Interviewer: What is the target, and where does the binder sit?

Designer: It is a metal-dependent hydrolase, possibly just one domain of it. The binder, a nanobody, sits against helical segments and the loops beside them. All structures and effects here come from a model's assessment of the interface, not from measurement.

Interviewer: The target sequence is: MNARGHFLVGAATGIALSLTKQLIQKELYPAREFDFGECATYALVGGGMALVPDLLEPSLRNPNHRQFCHSVVFGGLVLYACCGKHTHSLPVAARDLLAVGAMAYCSHLSVDALTPRSIRFC

The starting nanobody is: QVQLQESGGGLVQPGGSLRLSCAASGSIFSPDDMGWYRQAPGKQRELVAAIDEGGGADYADSVKGRFTISRDNAKNTVYLQMNSLKPEDTAVYYCTALNVFALEFYWGQGTQVTVSS

Predicted complex (target, then binder):
């Protein structure tokens, strides 16, 4: 998938995370009003972060550009670093945007895993 | 483990005021939302007020204009200023805190508020 495709999938990931978050908030706190600005912010962060795997390992300079930064293991490391319990002490904005970025990064890897070349385990 | 500790409840006459406080203890965390529920005898728990990390507050219709929720993020403490209290406000008030992406929703043990002549 090209850069435009990954951006759109990452943006959709960000929107889905914002909608899921706000649905949970509305269920537990029914008086809460919907925040459309959050959706827009998560879409932009998600779209941008979905481009990072190819920035780290560009295809033009490496015929096998899907190396460690495109691996299942590295995707797991990104999720741990951005979403692990150690992040619970961070300000909410930082913690939530890390989670959006990590999920968008993994959206790139997931789409690549569905291609014939796929991604490596390590 | 996170624990929520309420304080400030008690007995007050109709028209009076109370201020509830709730502080988080245990592991440090930054909740997305904090809020107050209440449960009157023989009734289901109901939301009273909620406040997000940025200070955006929402209220149940029954308390709008009389109750004010506020939050001190540095202390992980939420407050409920209850003015113009009515007998129908008599309930156990529970503090809540939500961390959405961690799927953590915490409840306090509750504090009794009684509004009676």

Numbering is sequential along each chain, not an antibody scheme. What happens in the first step, with Ile28 to Ser in CDR1 and Asp58 to Tyr in CDR2?

Designer: Ile28 rests on the target's Ser89, and Asp58 on its Ala31 and Arg32. The pair is predicted to improve binding and becomes the baseline. Ser28 still meets Ser89, while Tyr58 extends the old contacts to the target's Glu33. A broad ring may cover that loop better, though either replacement could be responsible.

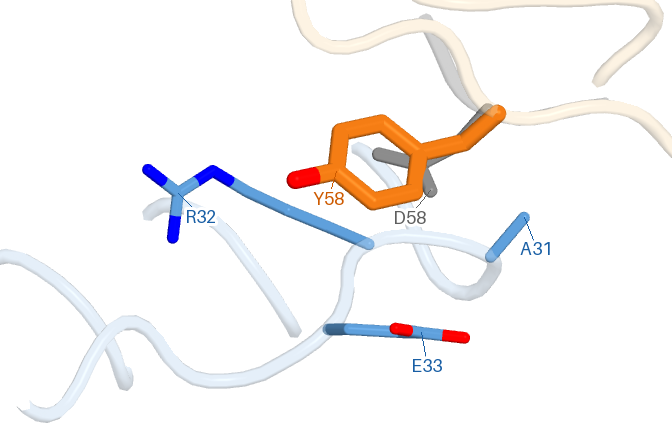
Asp58 to Tyr near Ala31, Arg32 and Glu33, with the old side chain gray, the new one orange and target residues blue. Each close-up shows one of several predicted models, with close polar atoms joined by dashes; the text counts only contacts that most of the models share.

Interviewer: What about Gly35 to Ser in CDR1, with Asp52 to Asn in CDR2?

Designer: In the baseline, Gly35 grazes the target's Tyr29 and Asp52 its Arg32. Computed binding goes down, so neither is kept. Ser35 still grazes Tyr29, Asn52 has no steady partner, and the binder's Asp33 loses its salt bridge to Arg32. Removing negative charge near that arginine may contribute.

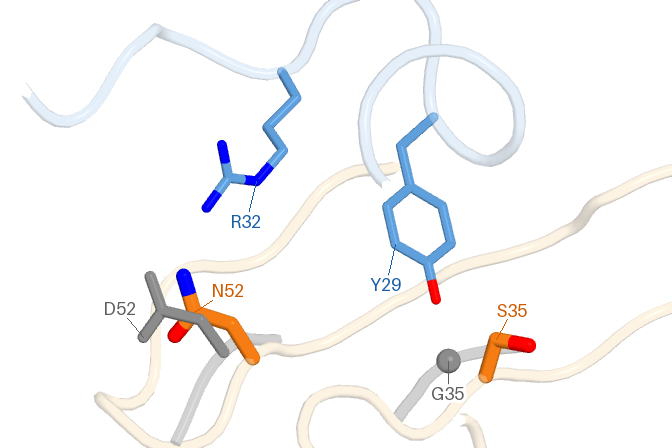
Gly35 to Ser and Asp52 to Asn, with the target's Tyr29 and Arg32.

Interviewer: And Ala50 to Asn, in CDR2?

Designer: Ala50 lies against the target's Tyr29. Predicted binding is essentially unchanged, and the baseline stays. Asn50 makes the same contact, so there seems to be room for an amide but no reward for it.

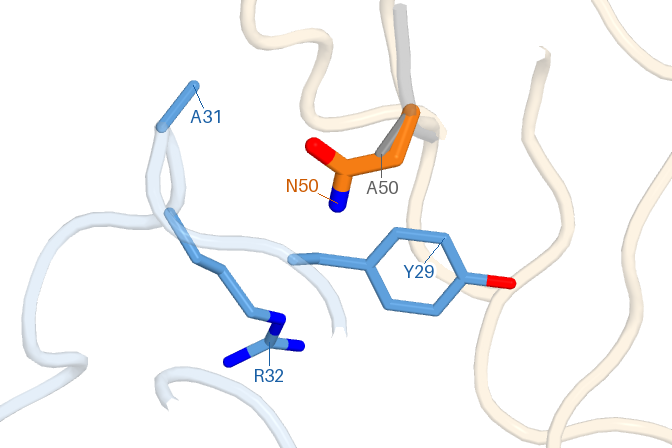
Ala50 to Asn beside the target's Tyr29, Ala31 and Arg32.

Interviewer: How about Phe29 to Gln in CDR1, with Glu53 to Met in CDR2?

Designer: Phe29 brushes the target's His88, and Glu53 leans on its Val92. Together they are predicted to impair binding and are dropped. Met53 keeps Val92, and Gln29 hydrogen-bonds to the target's Arg95 and His88 backbone. However, the binder's Ser30 loses its bonds to the target's Leu90 and Arg95, so the new bonds may come at a neighbor's expense.

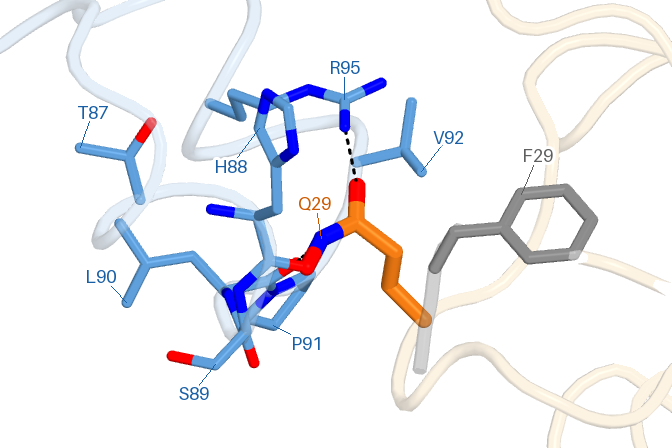
Phe29 to Gln near the target's His88, Ser89, Leu90 and Arg95.

Interviewer: What of Ser30 to Pro and Asp32 to Leu, both in CDR1?

Designer: Ser30 hydrogen-bonds to the target's His88 and Leu90 backbone and to Arg95. Asp32 forms salt bridges with the target's Lys21 and Arg95, although it lies near the like-charged Asp96. Computed binding falls, and the baseline stands. Pro30 only skims the target's Val92, and Leu32 has no lasting contact. Proline cannot donate a hydrogen bond and leucine has no charge, so both plausibly contribute.

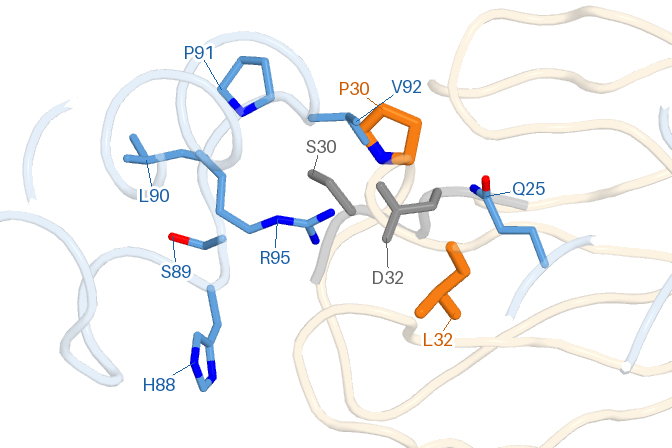
Ser30 to Pro and Asp32 to Leu, with the target's Gln25, His88, Leu90, Val92 and Arg95.

Interviewer: Suppose Tyr58 to Trp comes with Ala97 to Pro, in CDR3?

Designer: Tyr58 covers the target's Ala31, Arg32 and Glu33, while Ala97 hardly reaches its Tyr29. This step is predicted to impair binding severely and is discarded. The model cannot place the nanobody reliably, so no contacts explain it. The larger ring might not fit, or proline might distort the base of CDR3.

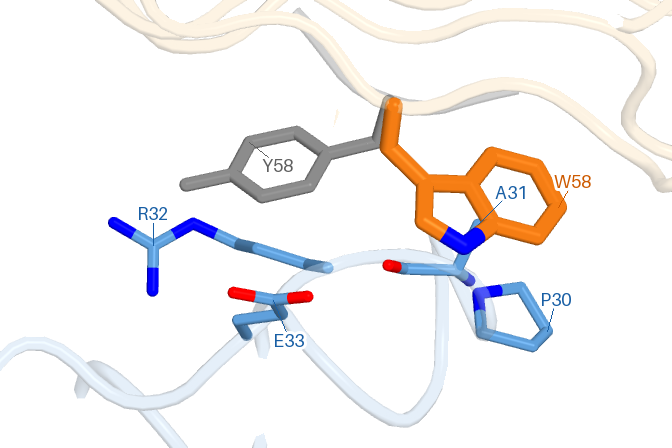
Tyr58 to Trp, laid onto the baseline's pose, with the target's Pro30, Ala31, Arg32 and Glu33.

Interviewer: What does Pro31 to Tyr do in CDR1?

Designer: Pro31 has only glancing contact with the target's Val92 and Arg95. Computed binding goes up, making this the new baseline. Tyr31 itself just brushes Val92, but other binder residues adjust. Phe29 settles on the target's His88, Glu53 reaches Pro91, and Ser30 gains a bond to the Ser89 backbone while losing the one to Arg95. Removing a rigid proline may let CDR1 fit better.

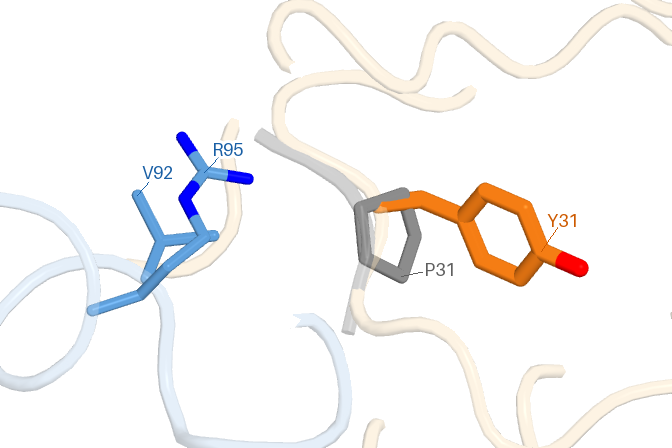
Pro31 to Tyr near the target's Val92 and Arg95.

Interviewer: And Tyr58 to Phe, with Thr96 to Gln in CDR3?

Designer: Tyr58 now rests on the target's Tyr29, Ala31 and Arg32, and Thr96 both touches and hydrogen-bonds to Tyr29. Computed binding drops sharply, so both are set aside. Phe58 loses Tyr29, while Gln96 keeps threonine's contacts. The missing hydroxyl or glutamine's length could matter, but these modest contact changes hardly explain so large a drop.

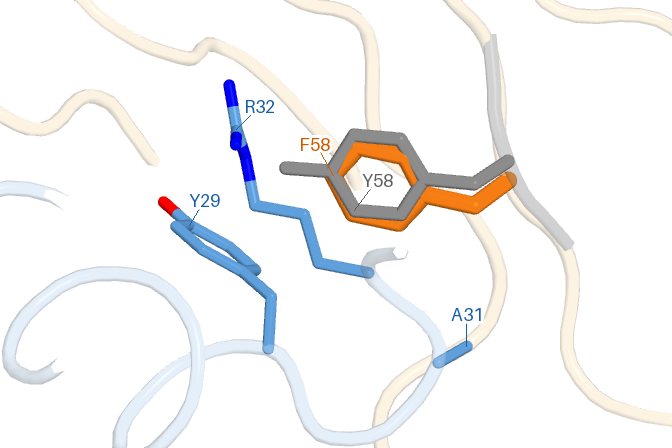
Tyr58 to Phe beside the target's Tyr29, Ala31 and Arg32.

Interviewer: How do Ser28 to Lys and Asp32 to Ser fare?

Designer: Ser28 is in light contact with the target's Ser89. Asp32 bridges the target's Lys21 and Arg95 and touches Val92. The step is predicted to impair binding and is not kept. Both new side chains merely graze the target, and the salt bridges vanish. As with leucine at 32, losing the charge is a likely cost, though neither replacement there comes alone.

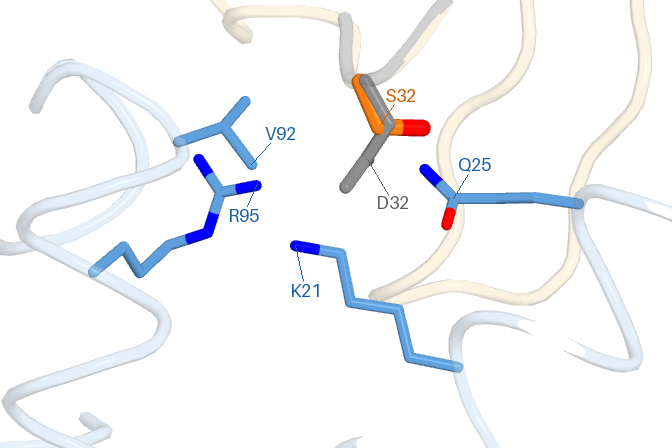
Asp32 to Ser with the target's Lys21, Gln25, Val92 and Arg95.

Interviewer: What about Thr96 to Leu and Val100 to Phe, both in CDR3?

Designer: Thr96 hydrogen-bonds to the target's Tyr29, and Val100 sits against Lys21 and Ile24 on a target helix. Computed binding goes down steeply, leaving the baseline in place. No dependable pose emerges, so the cause is uncertain. Leucine's side chain cannot hydrogen-bond, and phenylalanine may crowd the helix.

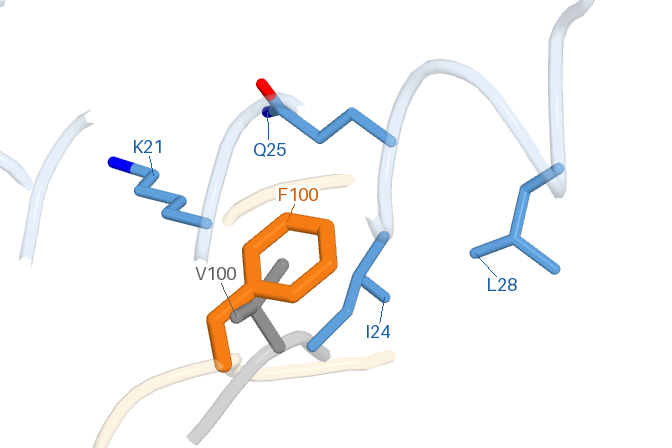
Val100 to Phe near the target's Lys21, Ile24, Gln25 and Leu28.

Interviewer: And Ser30 to Arg by itself?

Designer: Ser30 hydrogen-bonds to the target's backbone at His88, Ser89 and Leu90. The replacement is predicted to impair binding, so serine stays. Arg30 trades those bonds for contact with the target's Pro91 and a backbone bond to Arg95, and the binder's Phe101 loses some packing. This suggests the loop needs a small side chain that can bond at close range, which fits the proline result too.

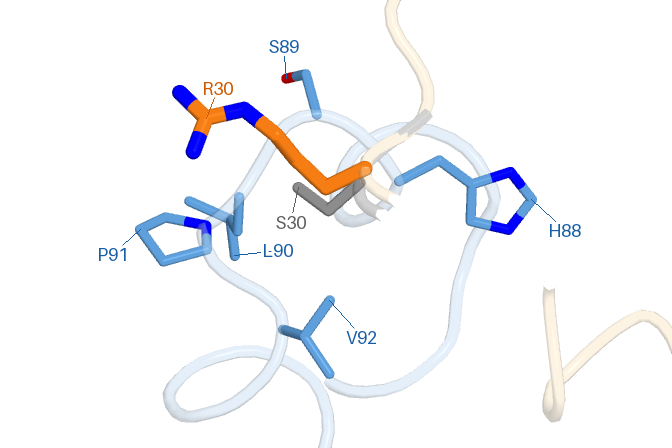
Ser30 to Arg along the target's loop from His88 to Val92.

Interviewer: What follows from Glu53 to Gln, with Leu98 to Phe in CDR3?

Designer: Glu53 lies on the target's Pro91 and Val92, bonding to the latter's backbone. Leu98 nestles against the target's Gln25, Leu28 and Tyr29. Computed binding declines, and neither is carried forward. Gln53 retains only the Val92 packing. Phe98 additionally reaches the target's Ile24, but the binder's Thr96 stops packing on Tyr29. The lost bond or crowding by the ring could be responsible.

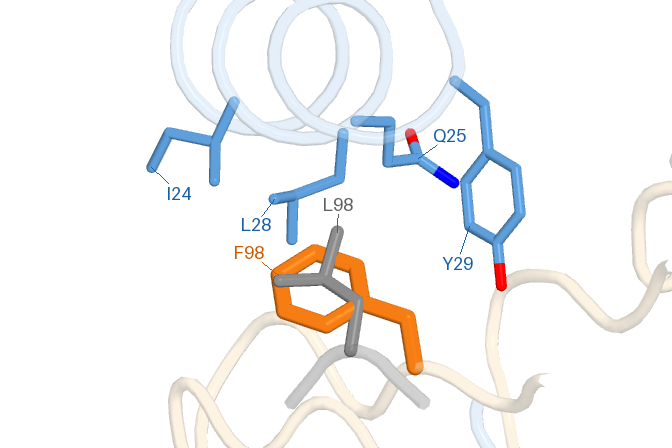
Leu98 to Phe with the target's Ile24, Gln25, Leu28 and Tyr29.

Interviewer: How about Phe29 to Ser, with Asn99 to His in CDR3?

Designer: Phe29 rests on the target's His88, and Asn99 scarcely meets its Arg95. The combination is predicted to improve binding and becomes the baseline. Ser29 makes only light contact, while His99 lies against His88 and Arg95 and hydrogen-bonds to the arginine. The binder's Ser30 also regains its Arg95 bond. Histidine's flat, polar ring may suit this spot, perhaps with serine making room, but their effects cannot be separated.

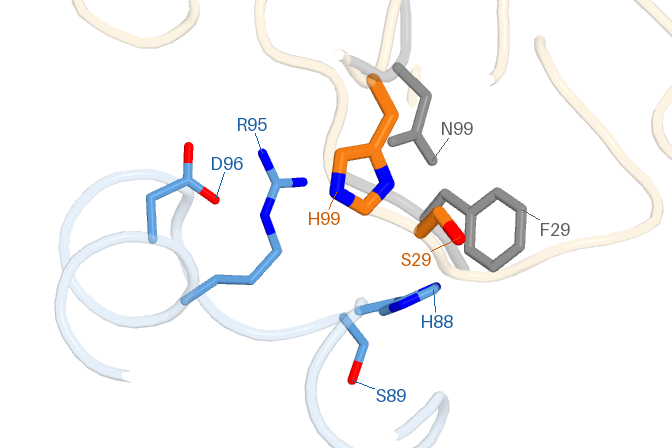
Asn99 to His and Phe29 to Ser near the target's His88, Ser89, Arg95 and Asp96.

Interviewer: And Glu53 to Leu with Tyr58 to Asp?

Designer: Glu53 holds the target's Pro91 and Val92, and Tyr58 spans its Tyr29, Ala31 and Arg32. A large fall in computed binding rules the pair out. Leu53 keeps only Val92, without the hydrogen bond. Asp58 keeps only Ala31 and sits near the target's Glu33, where like charges may repel. The binder's Ser30 also loses its bonds to the His88 loop, suggesting a wider shift.

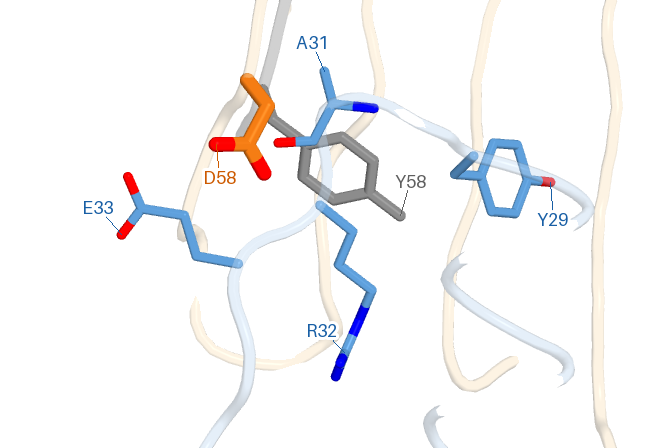
Tyr58 to Asp beside the target's Tyr29, Ala31, Arg32 and Glu33.

Interviewer: What does Leu98 to Val do alone?

Designer: Leu98 contacts the target's Gln25, Leu28 and Tyr29. Shortening it is predicted to impair binding, so leucine remains. Val98 no longer reaches Gln25, and the binder's Ser30 swaps its His88 loop bonds for one to the target's Val92. Leucine's length probably helps seat the whole nanobody.

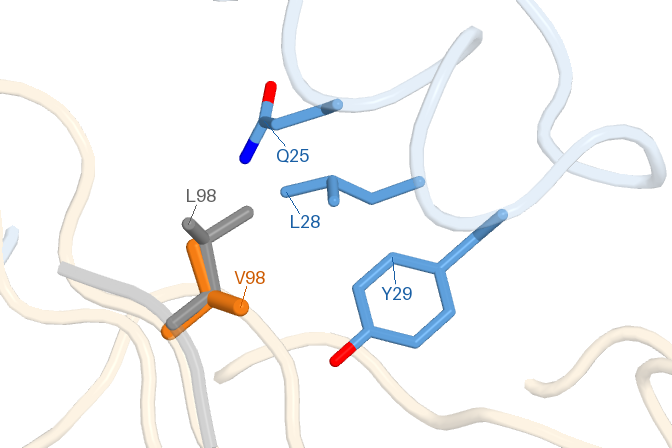
Leu98 to Val with the target's Gln25, Leu28 and Tyr29.

Interviewer: And Glu53 to Met with Tyr58 to Leu?

Designer: Again, Glu53 engages the target's Pro91 and Val92, and Tyr58 its Tyr29, Ala31 and Arg32. Computed binding goes far down, and the baseline holds. Met53 touches just Val92, Leu58 just Arg32, and the binder's Ser30 again leaves the His88 loop. Greasy side chains apparently cannot stand in for this pair, though the share of each is unknown.

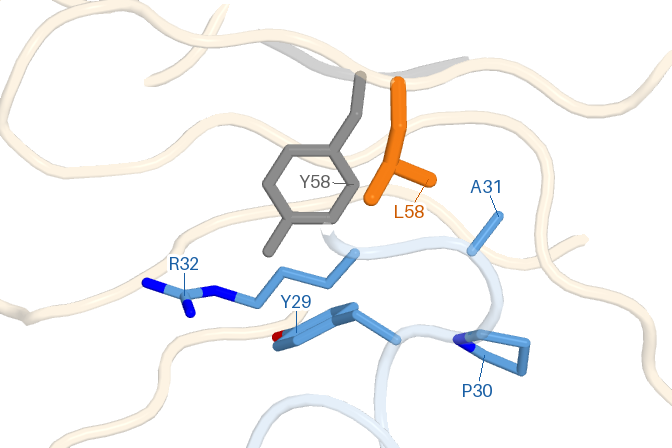
Tyr58 to Leu near the target's Tyr29, Pro30, Ala31 and Arg32.

Interviewer: Which design comes out best overall?

Designer: The one carrying Ile28 to Ser, Phe29 to Ser, Pro31 to Tyr, Asp58 to Tyr and Asn99 to His. Its modelled interface is confident, and its predicted binding is far better than the start's.

Its sequence is: QVQLQESGGGLVQPGGSLRLSCAASGSSSSYDDMGWYRQAPGKQRELVAAIDEGGGAYYADSVKGRFTISRDNAKNTVYLQMNSLKPEDTAVYYCTALHVFALEFYWGQGTQVTVSS

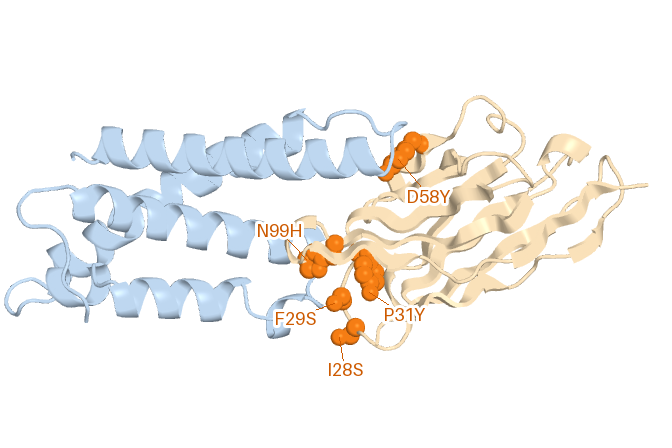
The final complex, target pale blue and binder pale orange, with side chains that differ from the start as orange spheres.

Interviewer: So what does this target want from a binder?

Designer: The predictions favor surrounding the target's Tyr29 and Leu28 with a medium-sized Leu98 and a short, polar Thr96, with Tyr58 covering the adjoining loop. The binder's Tyr37, Leu47 and Phe105 also pack there, and Phe101 lies on the target's Leu17 and Ala99, but those positions are untested. The compact Val100 sits beside the target's Ile24.

Around the target's His88 loop, the predictions favor a small, hydrogen-bonding Ser30, tyrosine over proline at 31, His99 against the target's Arg95, and Glu53 at its Val92. The acidic Asp32 and Asp33 pair with nearby positive charges.

They disfavor a long or rigid residue at 30 and a shorter one at 98. Less certainly, since these replacements come in pairs, they argue against removing the acids at 32, 52 and 53, replacing Tyr58, or adding bulk at 96, 98 and 100.